# A nanobody against RecX

The target is the regulatory protein RecX from an unclassified member of the Acidobacteriota. The site is a largely helical surface rich in charged side chains.

Target sequence: MNEIYGHALKLLSARDYTVAKLREKLEAKFGRVPDEVLDRLIRKRFLDDRRFAENYVDKRKNRGAVALREELLARGVEADLAGEILAGSGWPSLPDAVKAKMNDWNLRAPLQSRDAGRLFRALLRLGYDEDAIREEIERLEQ

Starting nanobody: QVQLVESGGGLVQVGGSLRLSCVVSGSGYRNNLMGWYRQAPGKRREMVADISYSGNAEYAGSVKGRFTISRDNAKKTSYLQMNNVKPEDTGVYYCRLWGSTDYWGQGTQVTVSS

Computed backbone of the complex, before any changes:
């Protein structure tokens, strides 16, 4: 019905949604929501899960890929799409991320064990591969 | 990355039938439209039909009643059943998946002969 569609447009004017989250919000207010409402929004490009995920990640790269994946899934982005968007988002290489952290924390090679551990955990939180992190840090401890 | 692969094109007699298929690989299939477009030589690419993830279809007036679009979401596949084909149905048929960047297949030729 036009009432549900009109409310959907009002919600979308304030912020972006995935299809799943907008359906959930509309169902909370109206109960049953016809599929035609969401289909019309998709045809008009007012709803686009890929656009949502791209914009979400672009604005939050400081949180790292592991955390952002969980956030995207919680917001109704399908797992393959979340994985693709995060893989394609232009994250720094591990060496560049290490250099940036060492500069930010005023660290110099060779690293002391306490600093190596701190750096390891920070890079792990950003979503880099554990074995790759360990290799890089071992090189810096020498 | 997303790839679309069309199949099922070929030569068909006027009044005959042909079934086109499009398989999507990659992400972003869920909650998106799939569509079929066609292009005759020297003409614009035009919409033939599209179908939402929930199964709601729309058709160009020139094919309504003769063509049926469907999709199998488990197989990430769209089908275009072309019945009672006419010479004006001749062209290259393209599969489309919506998204922030639209995705298109390579196209499959359909030629209607008398």
């Amino acid at each position: 019905m036009n009432e549900i569609y009109g409310h959907a447009l009002k919600l979308l004017s304030a912020r972006d949604y995935t299809v799943a989250k907008l359906r959930e919000k509309l169902e909370a207010k109206f109960g049953r929501v016809p599929d035609e409402v969401l289909d019309r929004l998709i045809r008009k490009r007012f709803l686009d899960d890929r656009r949502f995920a791209e914009n979400y990640v672009d604005k939050r790269k400081n949180r790292g890929a592991v955390a952002l994946r969980e956030e995207l899934l919680a917001r109704g982005v399908e797992a393959d799409l979340a994985g693709e968007i995060l893989a394609g988002s232009g994250w720094p290489s591990l060496p560049d991320a290490v250099k940036a952290k060492m500069n930010d924390w005023n660290l110099r090679a060779p690293l002391q064990s306490r600093d190596a551990g701190r750096l390891f955990r920070a890079l792990l939180r950003l979503g880099y591969d554990e074995d790759a992190i360990r290799e890089e840090i071992e090189r810096l401890e020498q | 990355q997303v790839q679309l692969v069309e199949s099922g094109g070929g030569l068909v007699q006027v009044g005959g039938s042909l079934r086109l298929s499009c398989v999507v690989s990659g992400s972003g299939y869920r909650n998106n439209l799939m569509g079929w477009y066609r292009q005759a030589p020297g003409k614009r690419r035009e919409m033939v039909a599209d179908i939402s993830y929930s199964g709601n279809a729309e058709y160009a007036g020139s094919v309504k009643g003769r063509f049926t679009i469907s999709r199998d979401n488990a197989k990430k596949t769209s089908y275009l059943q072309m019945n009672n084909v006419k010479p004006e149905d001749t062209g290259v048929y393209y599969c489309r998946l919506w998204g922030s960047t639209d995705y298109w297949g390579q196209g499959t030729q359909v030629t209607v002969s008398s």

Computation, rather than experiment, supplies every structure here and every verdict on whether binding rises, falls or holds. Numbering is sequential along each chain, with no antibody scheme. Each candidate mutates the working design, the best nanobody so far, and is compared with it.

## CDR2, CDR3 and the central helix

Problem. Would mutating serine 52 to tyrosine and glutamate 58 to alanine be predicted to weaken binding?

Solution. Yes, greatly, and no reliable complex emerges. In the working design, Ser52 hydrogen bonds to target Asp39, and Glu58 forms a salt bridge with target Arg43. Tyrosine may be too bulky and alanine cannot pair with a charge, so either could be responsible.

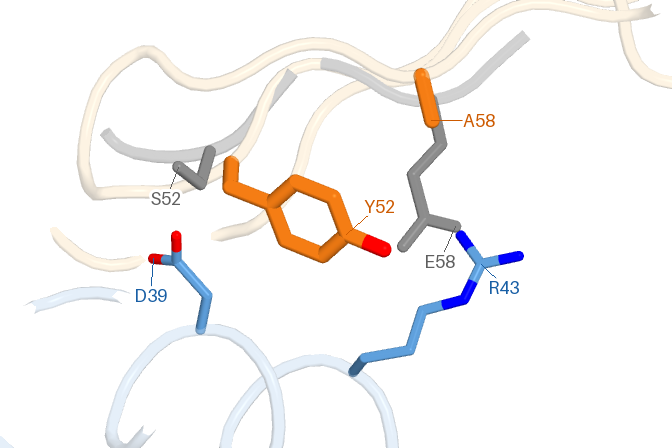
Serine 52 to tyrosine and glutamate 58 to alanine near target Asp39 and Arg43, with old side chains gray, new ones orange and target residues blue. The close-ups each come from a single predicted structure, whose polar contacts are dashed; a bond that most other predictions lack is treated as absent in the text.

Problem. Does arginine 96 to histidine make the modelled binder less effective?

Solution. Yes. The binder's Arg96 lies near target Arg45, so removing its positive charge might seem helpful. His96 makes no lasting target contact, while the binder's Trp98 now rests against Arg45. These contacts do not explain the decline.

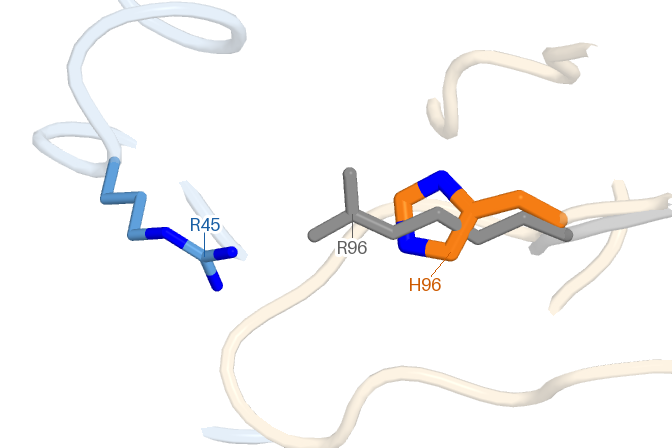
Arginine 96 to histidine near target Arg45.

Problem. Which should bind more strongly, the working design or a candidate with serine 54 to aspartate and alanine 57 to serine?

Solution. The working design is far ahead in the prediction, and the candidate has no dependable placement. Ser54 touches target Asp35 and hydrogen bonds to target Asp39, whereas Ala57 only grazes target Arg43. Repulsion between acids is plausible, though the mutations are not separated.

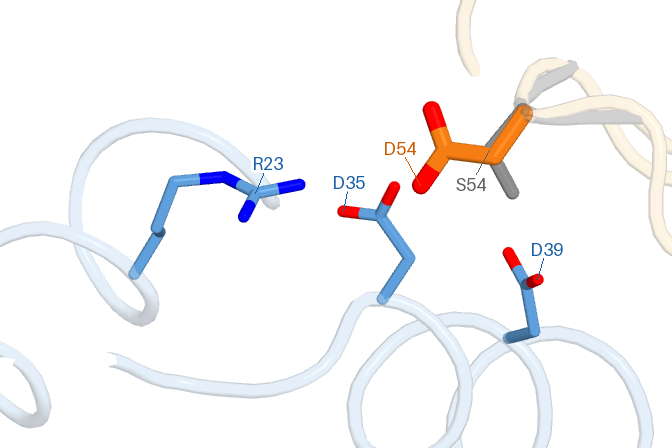
Serine 54 to aspartate, overlaid on the earlier pose, near target Arg23, Asp35 and Asp39.

Problem. Would asparagine 31 to methionine with serine 100 to asparagine lower predicted binding?

Solution. Yes, sharply, leaving the pose uncertain. In CDR1, Asn31 touches target Val19 and hydrogen bonds to target Asp49, a bond methionine's side chain cannot replace. In CDR3, Ser100 bonds to target Asp48 and Glu54 and touches Arg51. Either disturbance could matter.

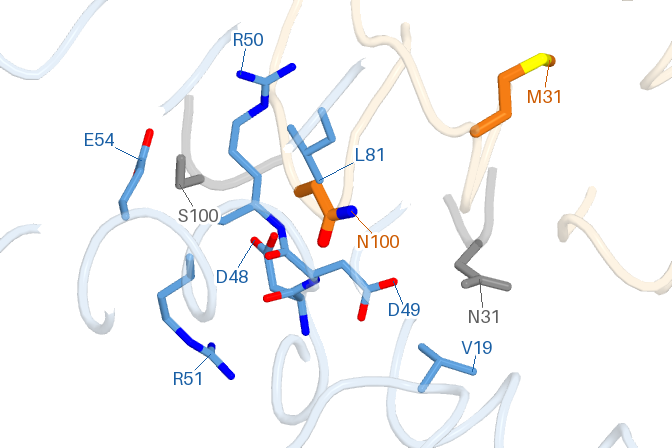
Asparagine 31 to methionine and serine 100 to asparagine, overlaid on the earlier pose, near target Val19, Asp48, Asp49 and Glu54.

Problem. Do tryptophan 98 to glutamate and glycine 99 to glutamate render the binder less effective?

Solution. Yes, far less in the model, which finds no convincing complex. Trp98 brushes target Arg45, and Gly99 makes a backbone hydrogen bond to it. Acids might seem to suit an arginine, but nearby target Asp48 may repel them.

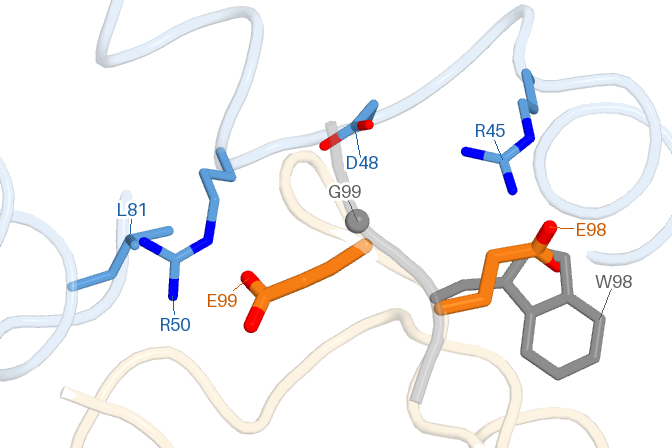
Tryptophan 98 and glycine 99 to glutamate, overlaid on the earlier pose, near target Arg45, Asp48 and Arg50.

Problem. Rank aspartate 50 to histidine plus aspartate 102 to glutamine against the working design.

Solution. The working design is predicted to bind much more strongly, and the candidate cannot be placed reliably. The binder's Asp50 forms a salt bridge with target Arg43, and its Asp102 with target Arg45. Both replacements remove the negative charge these pairs need.

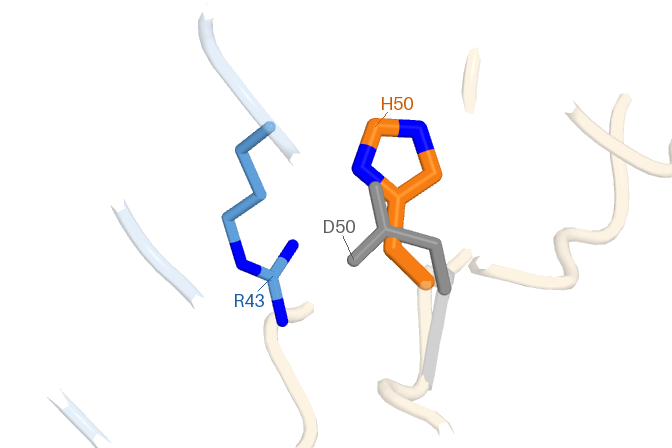
Aspartate 50 to histidine, overlaid on the earlier pose, near target Arg43.

## Around the target's arginines

Problem. Would a candidate with serine 100 to methionine be expected to bind less well?

Solution. Yes, it is predicted to be weaker. Met100 gives up serine's contacts with target Asp48, Arg51 and Glu54 and lies against target Val19. The pose shifts, and despite new contacts elsewhere, the binder's Ser27 loses its bonds to target Arg50. A long, greasy side chain seems ill suited to this polar spot.

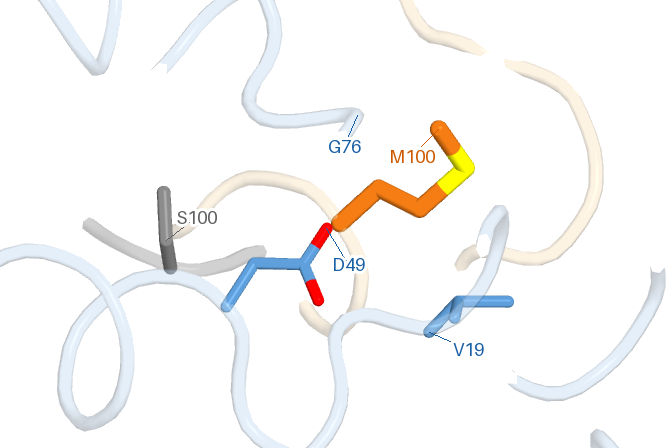
Serine 100 to methionine near target Val19, Asp49 and Gly76, with the old binder overlaid on the new pose.

Problem. Does glycine 99 to histidine reduce the binder's computed effectiveness?

Solution. Yes. His99 keeps the backbone bond to target Arg45 and adds packing and a hydrogen bond with target Arg50. The contacts alone do not explain the loss, although the ring may be awkward to accommodate.

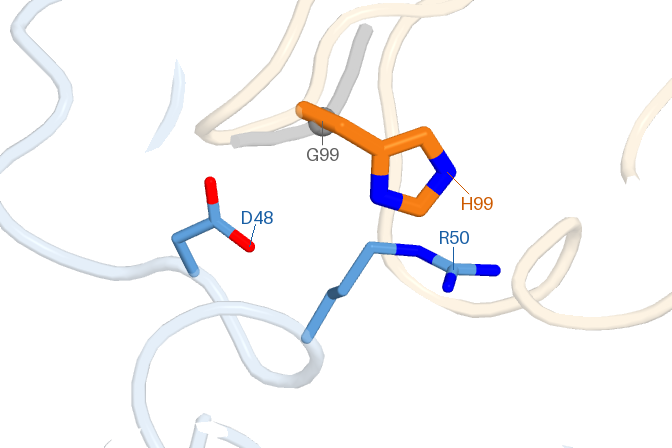
Glycine 99 to histidine near target Asp48 and Arg50.

Problem. Which ranks higher, aspartate 50 to threonine or the working design?

Solution. The working design, by a wide predicted margin, as no credible pose appears for the candidate. Neutral threonine cannot maintain the salt bridge to target Arg43. This single mutation suggests that the bridge is an anchor.

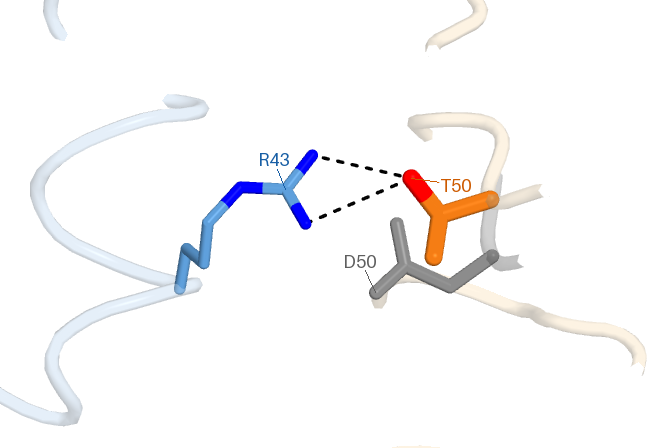
Aspartate 50 to threonine near target Arg43.

Problem. Would leucine 33 to phenylalanine with glycine 99 to serine weaken predicted binding?

Solution. No, it strengthens it, and this candidate becomes the working design. Phe33 retains leucine's packing against target Ile42 and Arg43 and also reaches Asp39. Ser99 keeps the backbone bond to target Arg45 and adds a hydrogen bond to target Arg50, though the binder's Asn56 loses a backbone bond to Arg43. Broader packing and a compact polar contact could each contribute.

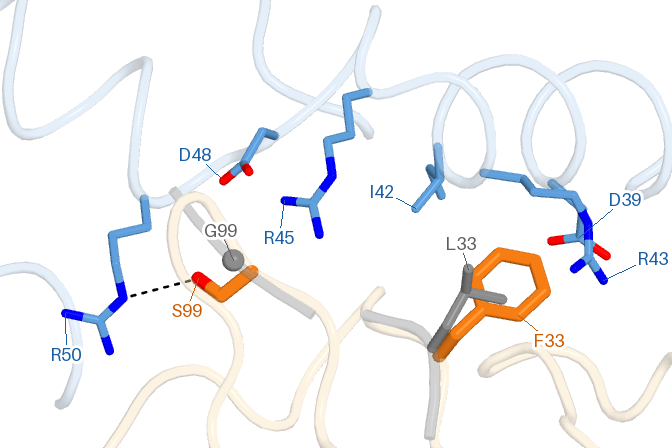
Leucine 33 to phenylalanine and glycine 99 to serine near target Asp39, Ile42, Arg43, Arg45 and Arg50.

## CDR1 and CDR3

Problem. Do tyrosine 29 to phenylalanine and phenylalanine 33 to leucine make the binder less effective?

Solution. Yes, much less in the prediction. Leu33 still touches target Ile42 and Arg43 but no longer Asp39. Neither residue at binder position 29 contacts the target consistently. The result fits a benefit from Phe33, but Tyr29's hydroxyl could also support the loop.

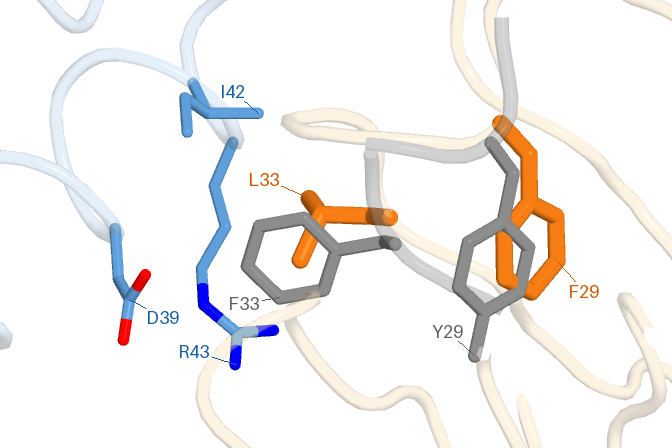
Tyrosine 29 to phenylalanine and phenylalanine 33 to leucine, with target Asp39, Ile42 and Arg43.

Problem. Rank serine 27 to phenylalanine plus tyrosine 103 to phenylalanine against the working design.

Solution. Predicted binding strongly favors the working design. Phe27 still lies against target Asp80, Leu81 and Glu84 but loses serine's hydrogen bonds to Arg50 and Glu84. Phe103 likewise touches target Arg50 without tyrosine's bond. Packing apparently cannot replace this pair of hydroxyls.

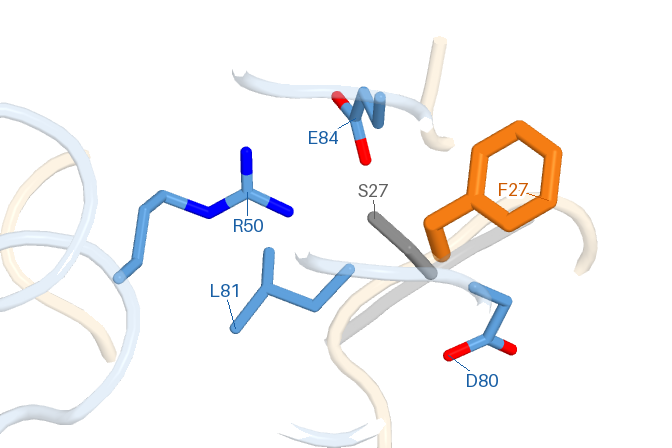
Serine 27 to phenylalanine near target Arg50, Asp80, Leu81 and Glu84.

Problem. Would tryptophan 98 to glutamine be expected to bind less well?

Solution. No, it is predicted to bind better and is carried forward with Phe33 and Ser99. Trp98 only skims target Arg43 at this stage. Gln98 hydrogen bonds to the backbone of target Ile42 and rests against Arg45. A flexible, neutral amide seems to fit better than the large ring.

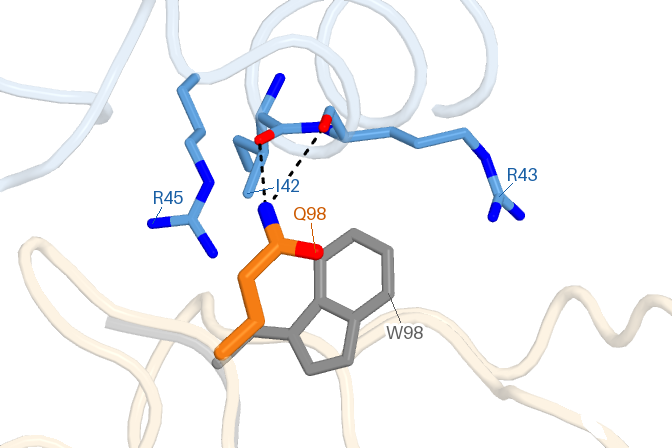
Tryptophan 98 to glutamine near target Ile42, Arg43 and Arg45.

Problem. Does serine 99 to aspartate render the modelled binder less effective?

Solution. Yes, by a large margin. Asp99 keeps the backbone bond to target Arg45 and gains a salt bridge with target Arg50, but sits close to target Asp48. The binder's Ser100 rearranges its bonds, and its Ser27 loses a hydrogen bond to Arg50. Repulsion and disruption probably outweigh the new bridge.

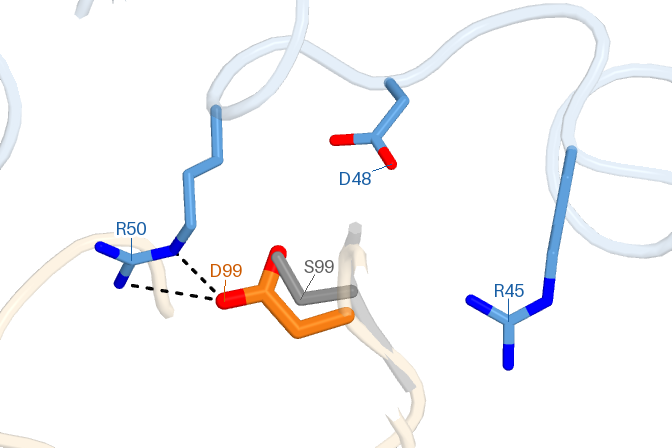
Serine 99 to aspartate near target Arg45, Asp48 and Arg50.

## The acidic flanks

Problem. Which should bind more strongly, the working design or a candidate with glycine 26 to aspartate and asparagine 56 to isoleucine?

Solution. The working design leads by far in the model. Gly26 grazes target Asp80, whereas Asp26 brings negative charge near target Glu84. Ile56 trades asparagine's hydrogen bond to target Asp39 for contact with Glu36. The binder's Ser27 also loses contacts, and either mutation could be costly.

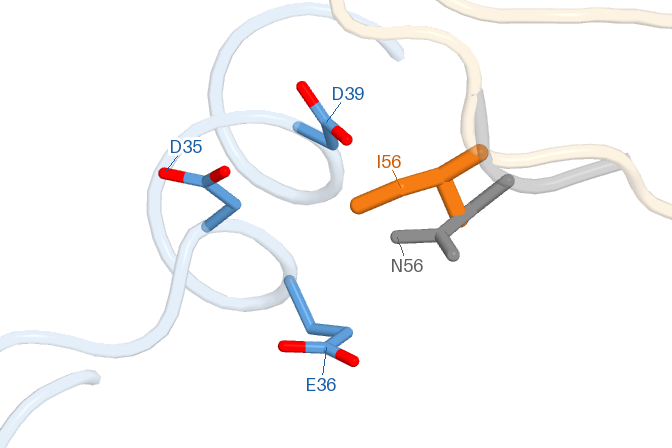
Asparagine 56 to isoleucine near target Asp35, Glu36 and Asp39.

Problem. Would serine 27 to aspartate with glycine 28 to threonine lower predicted binding?

Solution. Yes, steeply. Asp27 holds none of serine's contacts, perhaps because target Asp80 and Glu84 repel it. Gly28 brushes target Arg50, and Thr28 only brushes target Glu78. The binder's Asn31, Ser99 and Ser100 also lose hydrogen bonds, so the disruption spreads beyond the mutated pair.

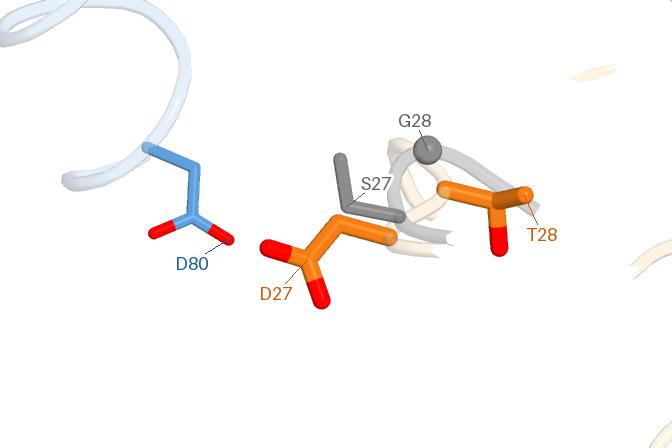
Serine 27 to aspartate and glycine 28 to threonine near target Asp80, with the old binder overlaid on the new pose.

Problem. Do asparagine 56 to valine and serine 99 to lysine make the binder less effective?

Solution. Yes, far less in the prediction, with no trustworthy pose. Valine cannot supply Asn56's side-chain bond to target Asp39. Lysine would put a long, positive side chain where Ser99 bonds to target Arg45 and Arg50. Their separate effects are unknown.

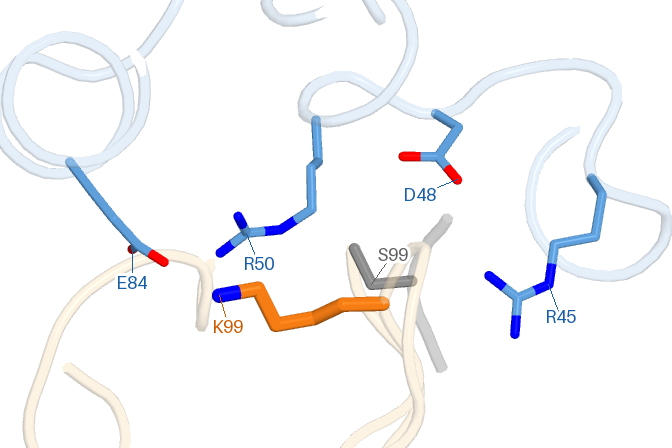
Serine 99 to lysine near target Arg45, Asp48, Arg50 and Glu84.

## The whole interface

The best design carries leucine 33 to phenylalanine, tryptophan 98 to glutamine and glycine 99 to serine. It is predicted to bind far better than the starting nanobody, with a confidently modelled interface.

Final nanobody: QVQLVESGGGLVQVGGSLRLSCVVSGSGYRNNFMGWYRQAPGKRREMVADISYSGNAEYAGSVKGRFTISRDNAKKTSYLQMNNVKPEDTGVYYCRLQSSTDYWGQGTQVTVSS

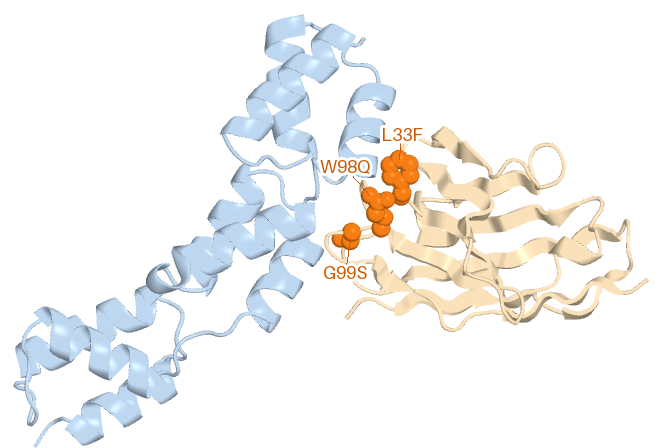
The final complex, with the target pale blue, the binder pale orange and the mutated side chains as orange spheres.

The predictions favor a binder that meets the target's arginines with well-placed acids: Asp50 most clearly, with Glu58, at target Arg43, and Asp102 at target Arg45. They favor Phe33 over target Ile42 and Arg43, a neutral amide at binder position 98, serines at 27, 99 and 100, and Arg96 over histidine. Evidence from paired mutations also supports keeping the hydrogen bonds from Ser52, Ser54 and Asn56 to target Asp39, Asn31 to target Asp49, and Tyr103 to target Arg50.

They disfavor bulk at binder positions 99 and 100, hydrophobic replacements for hydrogen-bonding residues, and new acids near the target's own, even when a salt bridge is on offer.